# Designing an antibody Fv against NrdH-redoxin

The target is NrdH-redoxin from Thermoplasmata, possibly one domain of it: MLRTDEVLSAKPLGEDGFSTGSSKVVIYTSEGCPWCARTKQYLKSKGVSFKEINVSKNPAAIQDMIRVSGQTGTPVTVIKGQAVVGFDTARLDALLG

The starting Fv, with heavy and light chains each numbered sequentially: VH: QVQLVQSGAEVKKPGSSVKVSCKASGGSISDNDVSWVRQAPGQGLEWMGWIFPEEGKTNYAQKFQGRVIITADESSNTAYMELNSLKSEDTAVYYCAKYVFKPVKKGGRTGIEEFDIWGQGTMVTVSS VL: DIVLTQTPLSLPVSLGDQASISCRSSQSLLHSDGNTYLHWYLQKPGQSPKLLIYKVSNRLSGVPDRFSGSGSGTDFTLKISRVEAEDLGVYFCSQDDKDARRTFGAGTKLELK

Predicted starting complex, target first:
Amino acid sequence: MLRTDEVLSAKPLGEDGFSTGSSKVVIYTSEGCPWCARTKQYLKSKGVSFKEINVSKNPAAIQDMIRVSGQTGTPVTVIKGQAVVGFDTARLDALLG
Amino acid sequence: QVQLVQSGAEVKKPGSSVKVSCKASGGSISDNDVSWVRQAPGQGLEWMGWIFPEEGKTNYAQKFQGRVIITADESSNTAYMELNSLKSEDTAVYYCAKYVFKPVKKGGRTGIEEFDIWGQGTMVTVSS
Amino acid sequence: DIVLTQTPLSLPVSLGDQASISCRSSQSLLHSDGNTYLHWYLQKPGQSPKLLIYKVSNRLSGVPDRFSGSGSGTDFTLKISRVEAEDLGVYFCSQDDKDARRTFGAGTKLELK
Repeated sequence: MLRTDEVLSAKPLGEDGFSTGSSKVVIYTSEGCPWCARTKQYLKSKGVSFKEINVSKNPAAIQDMIRVSGQTGTPVTVIKGQAVVGFDTARLDALLG
Repeated sequence: QVQLVQSGAEVKKPGSSVKVSCKASGGSISDNDVSWVRQAPGQGLEWMGWIFPEEGKTNYAQKFQGRVIITADESSNTAYMELNSLKSEDTAVYYCAKYVFKPVKKGGRTGIEEFDIWGQGTMVTVSS
Repeated sequence: DIVLTQTPLSLPVSLGDQASISCRSSQSLLHSDGNTYLHWYLQKPGQSPKLLIYKVSNRLSGVPDRFSGSGSGTDFTLKISRVEAEDLGVYFCSQDDKDARRTFGAGTKLELK
């Protein structure tokens, strides 16, 4: 079983990686997920650009989500190589700032 | 600020249907989920369901499954709740409620509060 | 569905009293993200419900500090340290589950003796 930090260390770094700003924040979502919608709207309200990966439409991404977060639920937001599980605005703020 | 204004009171006969509207102003109906909650006279609050308007997905409480239809129209900025096969027990005030984020200052720094906004309510009376 | 049981259903008070309202859930409200989505509302006569406290203990801005929420797991409490006339009405607890389905307690009517 992979630890979250071990999985994240294997991901590419750079402009399209897990840094703050445009395309550097990734959110894993699923179909009909209101907590995902609430999280995306929170990021938008903070002026944060993000890439959305809908695991219902792209099931191959489920394994990546599990590797970075250690669990199977959505949403999972990845910022600076760190996974935030669920709608956790305090943790999101800490990583965005 | 986001406000929700609901359609006016209705008197309905048993077996008929009602469609209540919930129009947003000062913000978008579609940017977060909208729930419908009812309250019979002298009773508590009863959640009926939600819609996630961007995806058009709904989730209904089991009690209302098969009788309730919740929709949203982004062009009119309005959510709707339709309840079919009305019975006298459906006499209630029907509320829409929308999830929003509110910027606030706490201890000298800016934060975000989780907040919901409720419409004023729509009385639906079902009587013969 | 998760059932929320409020006690008492009626709470007669004098102004200045401390008031305490209990909300108990049929199962733990702790989500996999570590949050507990248990909220408190006040409904005054003729009005829609108004949010007071979200996620157990977070007072919405504009809510007086005499209101406090606490609890975890299945047991939650709303306290009012000194009841004022504007606090009278019906208090509801509510919860959002993993699918954002909501349930509400039956309500507690805070009223003058």

All structures and binding effects described here are computed predictions, not measurements.

## Step 1

What does light S32→G, in CDR-L1, do to the design?

It ranks about the same. Serine and glycine both only graze target Q71, so there is little contact to lose. The starting design remains the parent, the best so far on which changes are made.

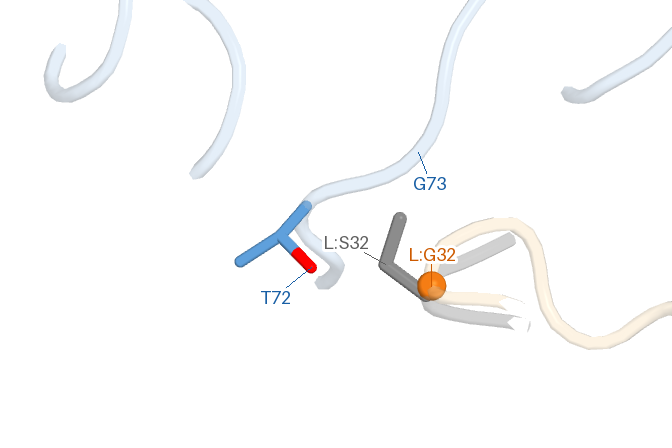
Light S32→G near target T72 and G73, with the old side chain gray, the new one orange and target residues blue. The close-ups each come from a single predicted structure, whose polar contacts are dashed; the discussion ignores those that don't recur across predictions.

## Step 2

How does light A100→L, in CDR-L3, fare?

Predicted affinity is far higher, and this becomes the parent. Alanine rests against target P34 and W35, and leucine keeps both while reaching R38. Its larger nonpolar side chain probably fills out this helical surface.

The heavy chain's contacts shift too. Heavy F52 gains target R38, E55 gains A37, and E54 hydrogen-bonds to Q41. Heavy D31 loses its packing on Q41, N32 leaves R38, and E55 escapes the like charge of target E31.

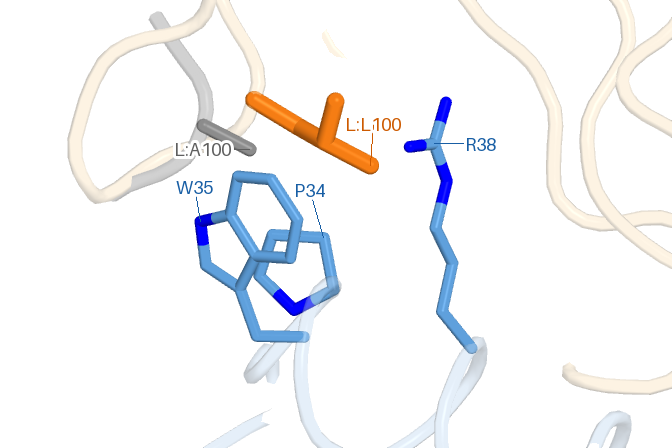
Light A100→L with target P34, W35 and R38.

## Step 3

What follows from reversing a CDR-L3 charge with light D99→R?

The design ranks far lower and is dropped. Aspartate only brushes target P34 and W35, yet the arginine variant cannot be placed reliably on the target. Extra bulk or positive charge may be responsible, but the contacts do not say.

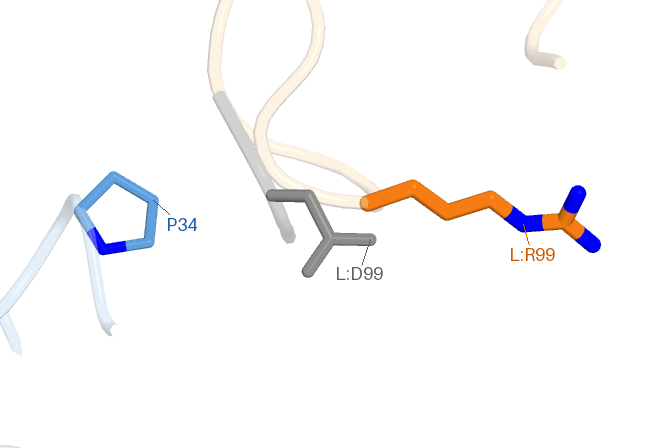
Light D99→R overlaid near target P34.

## Step 4

How does heavy N32→D, in CDR-H1, affect the prediction?

Computed binding goes down sharply, so the parent stays. Asparagine lies against target Q41. Aspartate has nearly the same shape with a negative charge, but no dependable pose emerges to explain the loss.

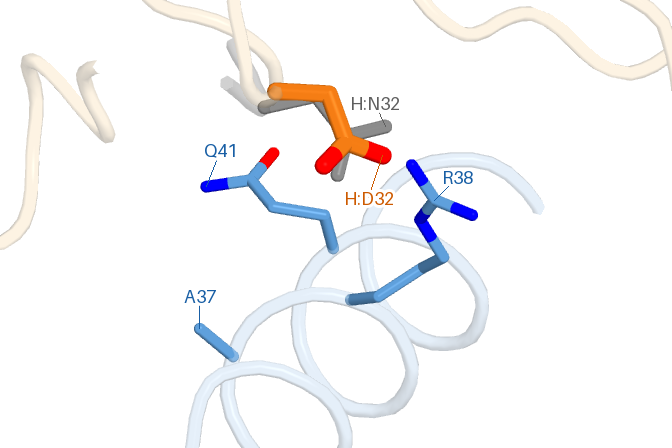
Heavy N32→D with target A37, R38 and Q41.

## Step 5

What happens with heavy D33→Y, also in CDR-H1?

This change is expected to hurt badly and is discarded. Aspartate forms a salt bridge with target R38, which neutral, bulky tyrosine cannot make. That loss is a plausible cause, though the variant's pose is too uncertain to confirm it.

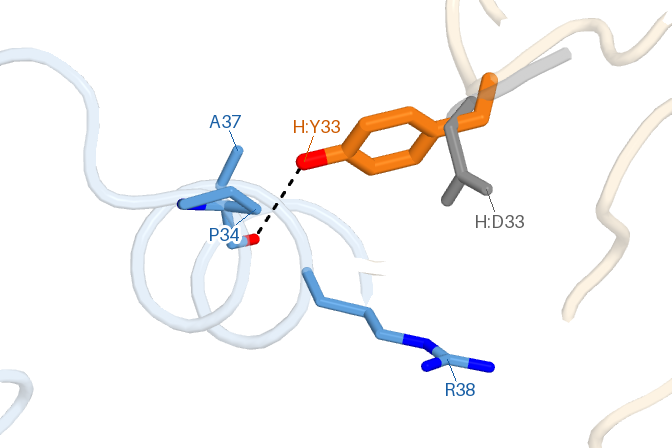
Heavy D33→Y with target P34, A37 and R38.

## Step 6

What is the effect of light L100→P?

Predicted affinity is much lower, and leucine stays. Leucine covers target P34, W35 and R38, whereas proline holds no consistent contact. Its short ring probably lacks the reach and may reshape the loop.

Heavy F52, E55 and I112 also lose packing. A new hydrogen bond from light K55 to the target F87 backbone and a salt bridge from light D96 to R38 do not compensate.

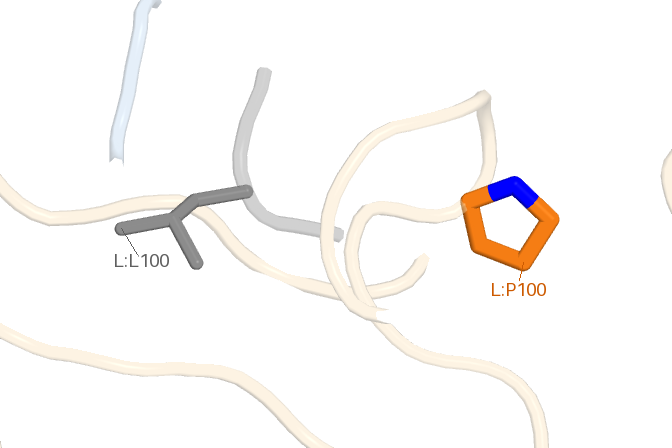
Light L100→P, with the parent overlaid on the new pose.

## Step 7

How does heavy K57→M, in CDR-H2, compare with the parent?

It ranks higher and is carried forward. Lysine makes a salt bridge with target E31, while methionine instead lies against the loop residues G32 and C33. Nonpolar packing seems worth more here than the ion pair, perhaps because water competes for the charges.

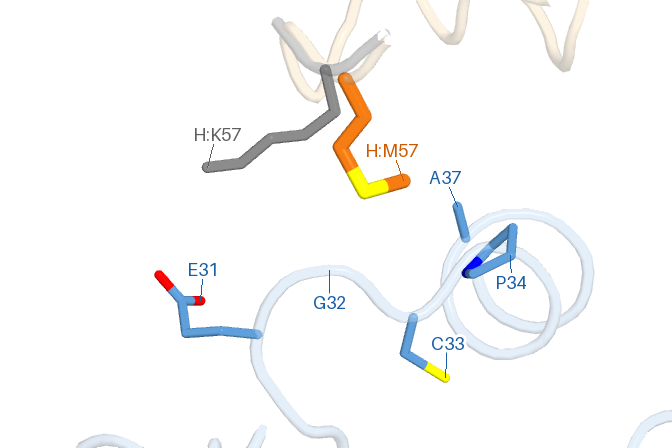
Heavy K57→M with target E31, G32, C33, P34 and A37.

## Step 8

What does heavy E114→W do in CDR-H3?

Computed binding drops steeply, and glutamate is kept. Both side chains meet target F87, but only glutamate hydrogen-bonds to T89. The large ring finds no new partner, which suggests that a polar group suits this site better than bulk.

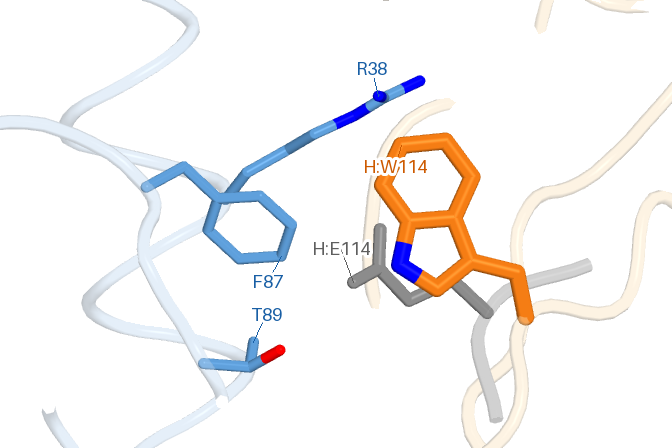
Heavy E114→W with target R38, F87 and T89.

## Step 9

What comes of light L100→F?

The design ranks lower, so leucine remains. Phenylalanine touches the same target residues, P34, W35 and R38, but heavy F52 loses its contact with R38. The rigid ring may fit this shared space less well than a branched chain.

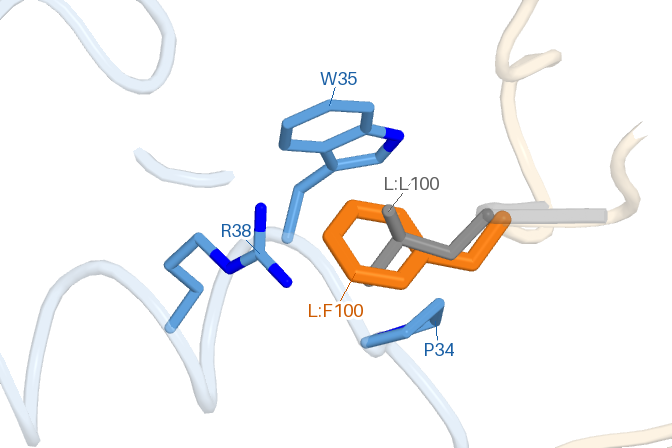
Light L100→F with target P34, W35 and R38.

## Step 10

How does heavy N32→D fare now that the parent carries heavy M57?

Predicted affinity is essentially unchanged, and the change is not kept. Aspartate sits against target Q41 as asparagine does. Heavy M57 gains target P34 and I112 gains T89, while F101 loses Q41 and E114 loses F87 and its hydrogen bond to T89.

The contrast with step 4 may reflect the different parent or uncertainty in the prediction. Either way, aspartate is not always harmful here.

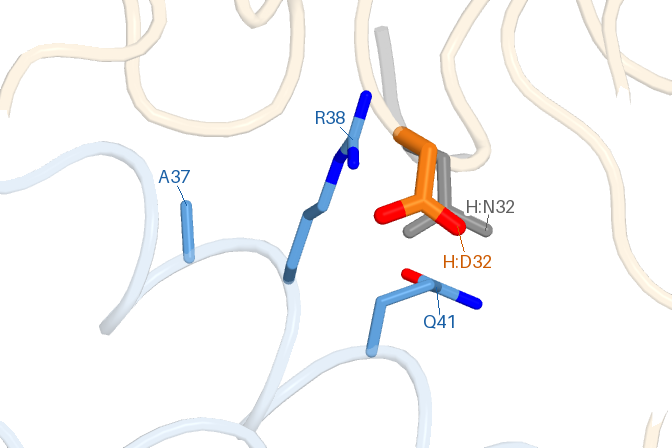
Heavy N32→D with target A37, R38 and Q41.

## Step 11

What results from light D33→W, in CDR-L1?

Computed binding goes up greatly, giving a new parent. In the preceding parent, aspartate packs only against target G86. Tryptophan spans W35, V85, G86 and F87, and hydrogen-bonds to the F87 backbone. A broad ring with a hydrogen-bond donor appears well matched to this nonpolar patch and its accessible backbone.

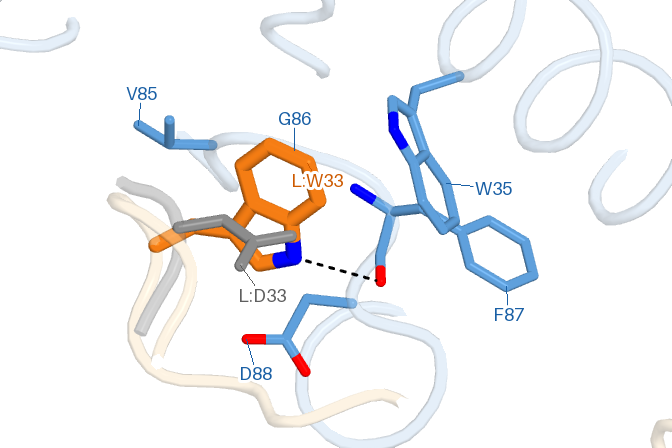
Light D33→W with target W35, V85, G86, F87 and D88.

## Step 12

What is the effect of heavy D31→S, in CDR-H1?

The ranking holds level, and the parent stays. Both residues merely skim target Q41, so the negative charge seems to contribute little.

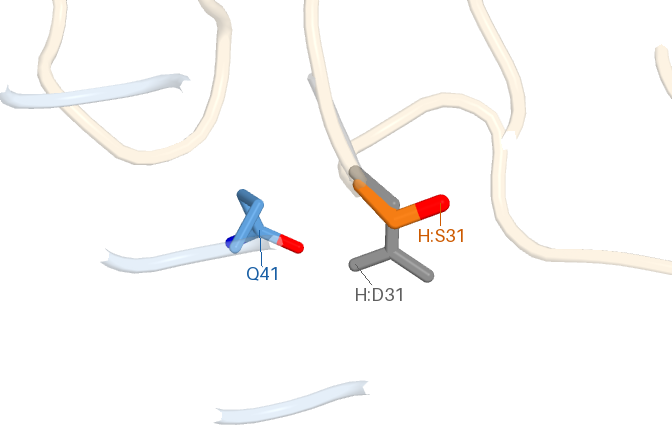
Heavy D31→S with target Q41.

## Step 13

How does heavy Y99→Q, in CDR-H3, turn out?

It is expected neither to help nor to hurt, and tyrosine is retained. Both lie against target R38, and glutamine adds a hydrogen bond to it. Heavy F52, F101 and I112 also gain contacts, with target Q41, R38 and K46 respectively. These additions may only offset the loss of the ring.

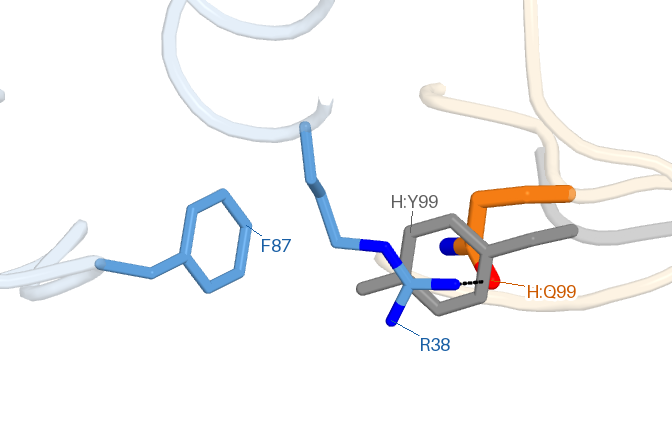
Heavy Y99→Q with target R38 and F87.

## Step 14

What happens with heavy D31→N?

Computed binding barely moves, so the parent stands. Asparagine meets target Q41 more fully than aspartate does, while heavy E114 loses its packing against T89. As with serine, the position appears tolerant.

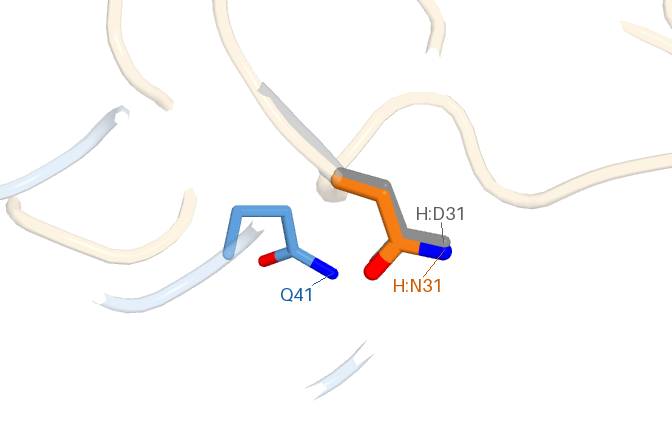
Heavy D31→N with target Q41.

## Step 15

What does light D99→T do to the design?

It ranks alongside the parent and is not adopted. Threonine, like aspartate, scarcely reaches target P34 and W35, and heavy E114 loses its packing against T89. The negative charge looks dispensable, so arginine's result in step 3 more likely reflects its size or positive charge.

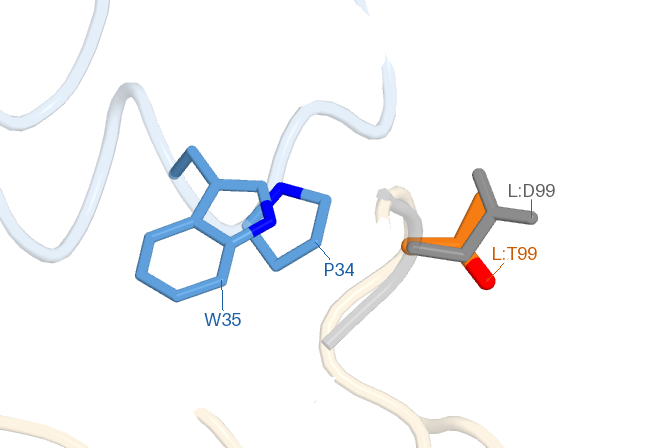
Light D99→T with target P34 and W35.

## What the target wants from a binder

The best design comes from step 11 and combines light A100→L, heavy K57→M and light D33→W. It ranks far higher than the start, with a confidently predicted interface.

Its sequence is: VH: QVQLVQSGAEVKKPGSSVKVSCKASGGSISDNDVSWVRQAPGQGLEWMGWIFPEEGMTNYAQKFQGRVIITADESSNTAYMELNSLKSEDTAVYYCAKYVFKPVKKGGRTGIEEFDIWGQGTMVTVSS VL: DIVLTQTPLSLPVSLGDQASISCRSSQSLLHSWGNTYLHWYLQKPGQSPKLLIYKVSNRLSGVPDRFSGSGSGTDFTLKISRVEAEDLGVYFCSQDDKDLRRTFGAGTKLELK

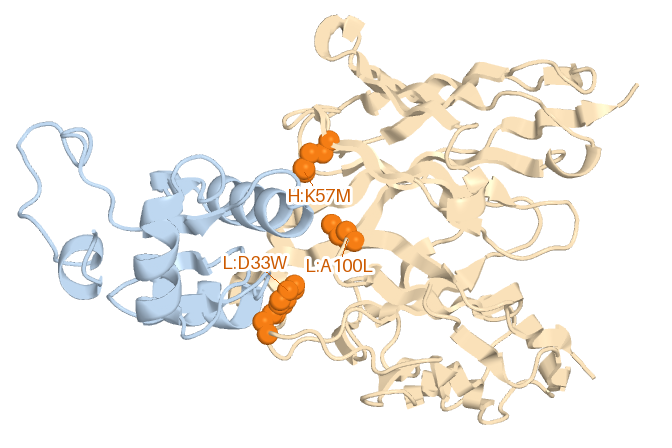
The final complex, with the target pale blue, the binder pale orange and the changed side chains as orange spheres.

The predictions favor well-fitted nonpolar side chains around target G32–W35 and V85–F87. Light 100 does best with leucine, heavy 57 prefers methionine to lysine, and light 33 prefers tryptophan to aspartate. Light Y37 and heavy W50, F52 and F101 supply further aromatic packing, though no step tests them.

The predictions also favor keeping heavy D33 for its salt bridge to target R38, and heavy E114 for its hydrogen bond to T89. Light 32 and heavy 31 and 99 tolerate the changes tried, while heavy N32→D gives mixed results and no gain.

The changes to avoid, on these predictions, are tyrosine at heavy 33, tryptophan at heavy 114, arginine at light 99, and proline or, less severely, phenylalanine at light 100. Added bulk appears to help where it reaches new target surface without disturbing a neighbor's contacts.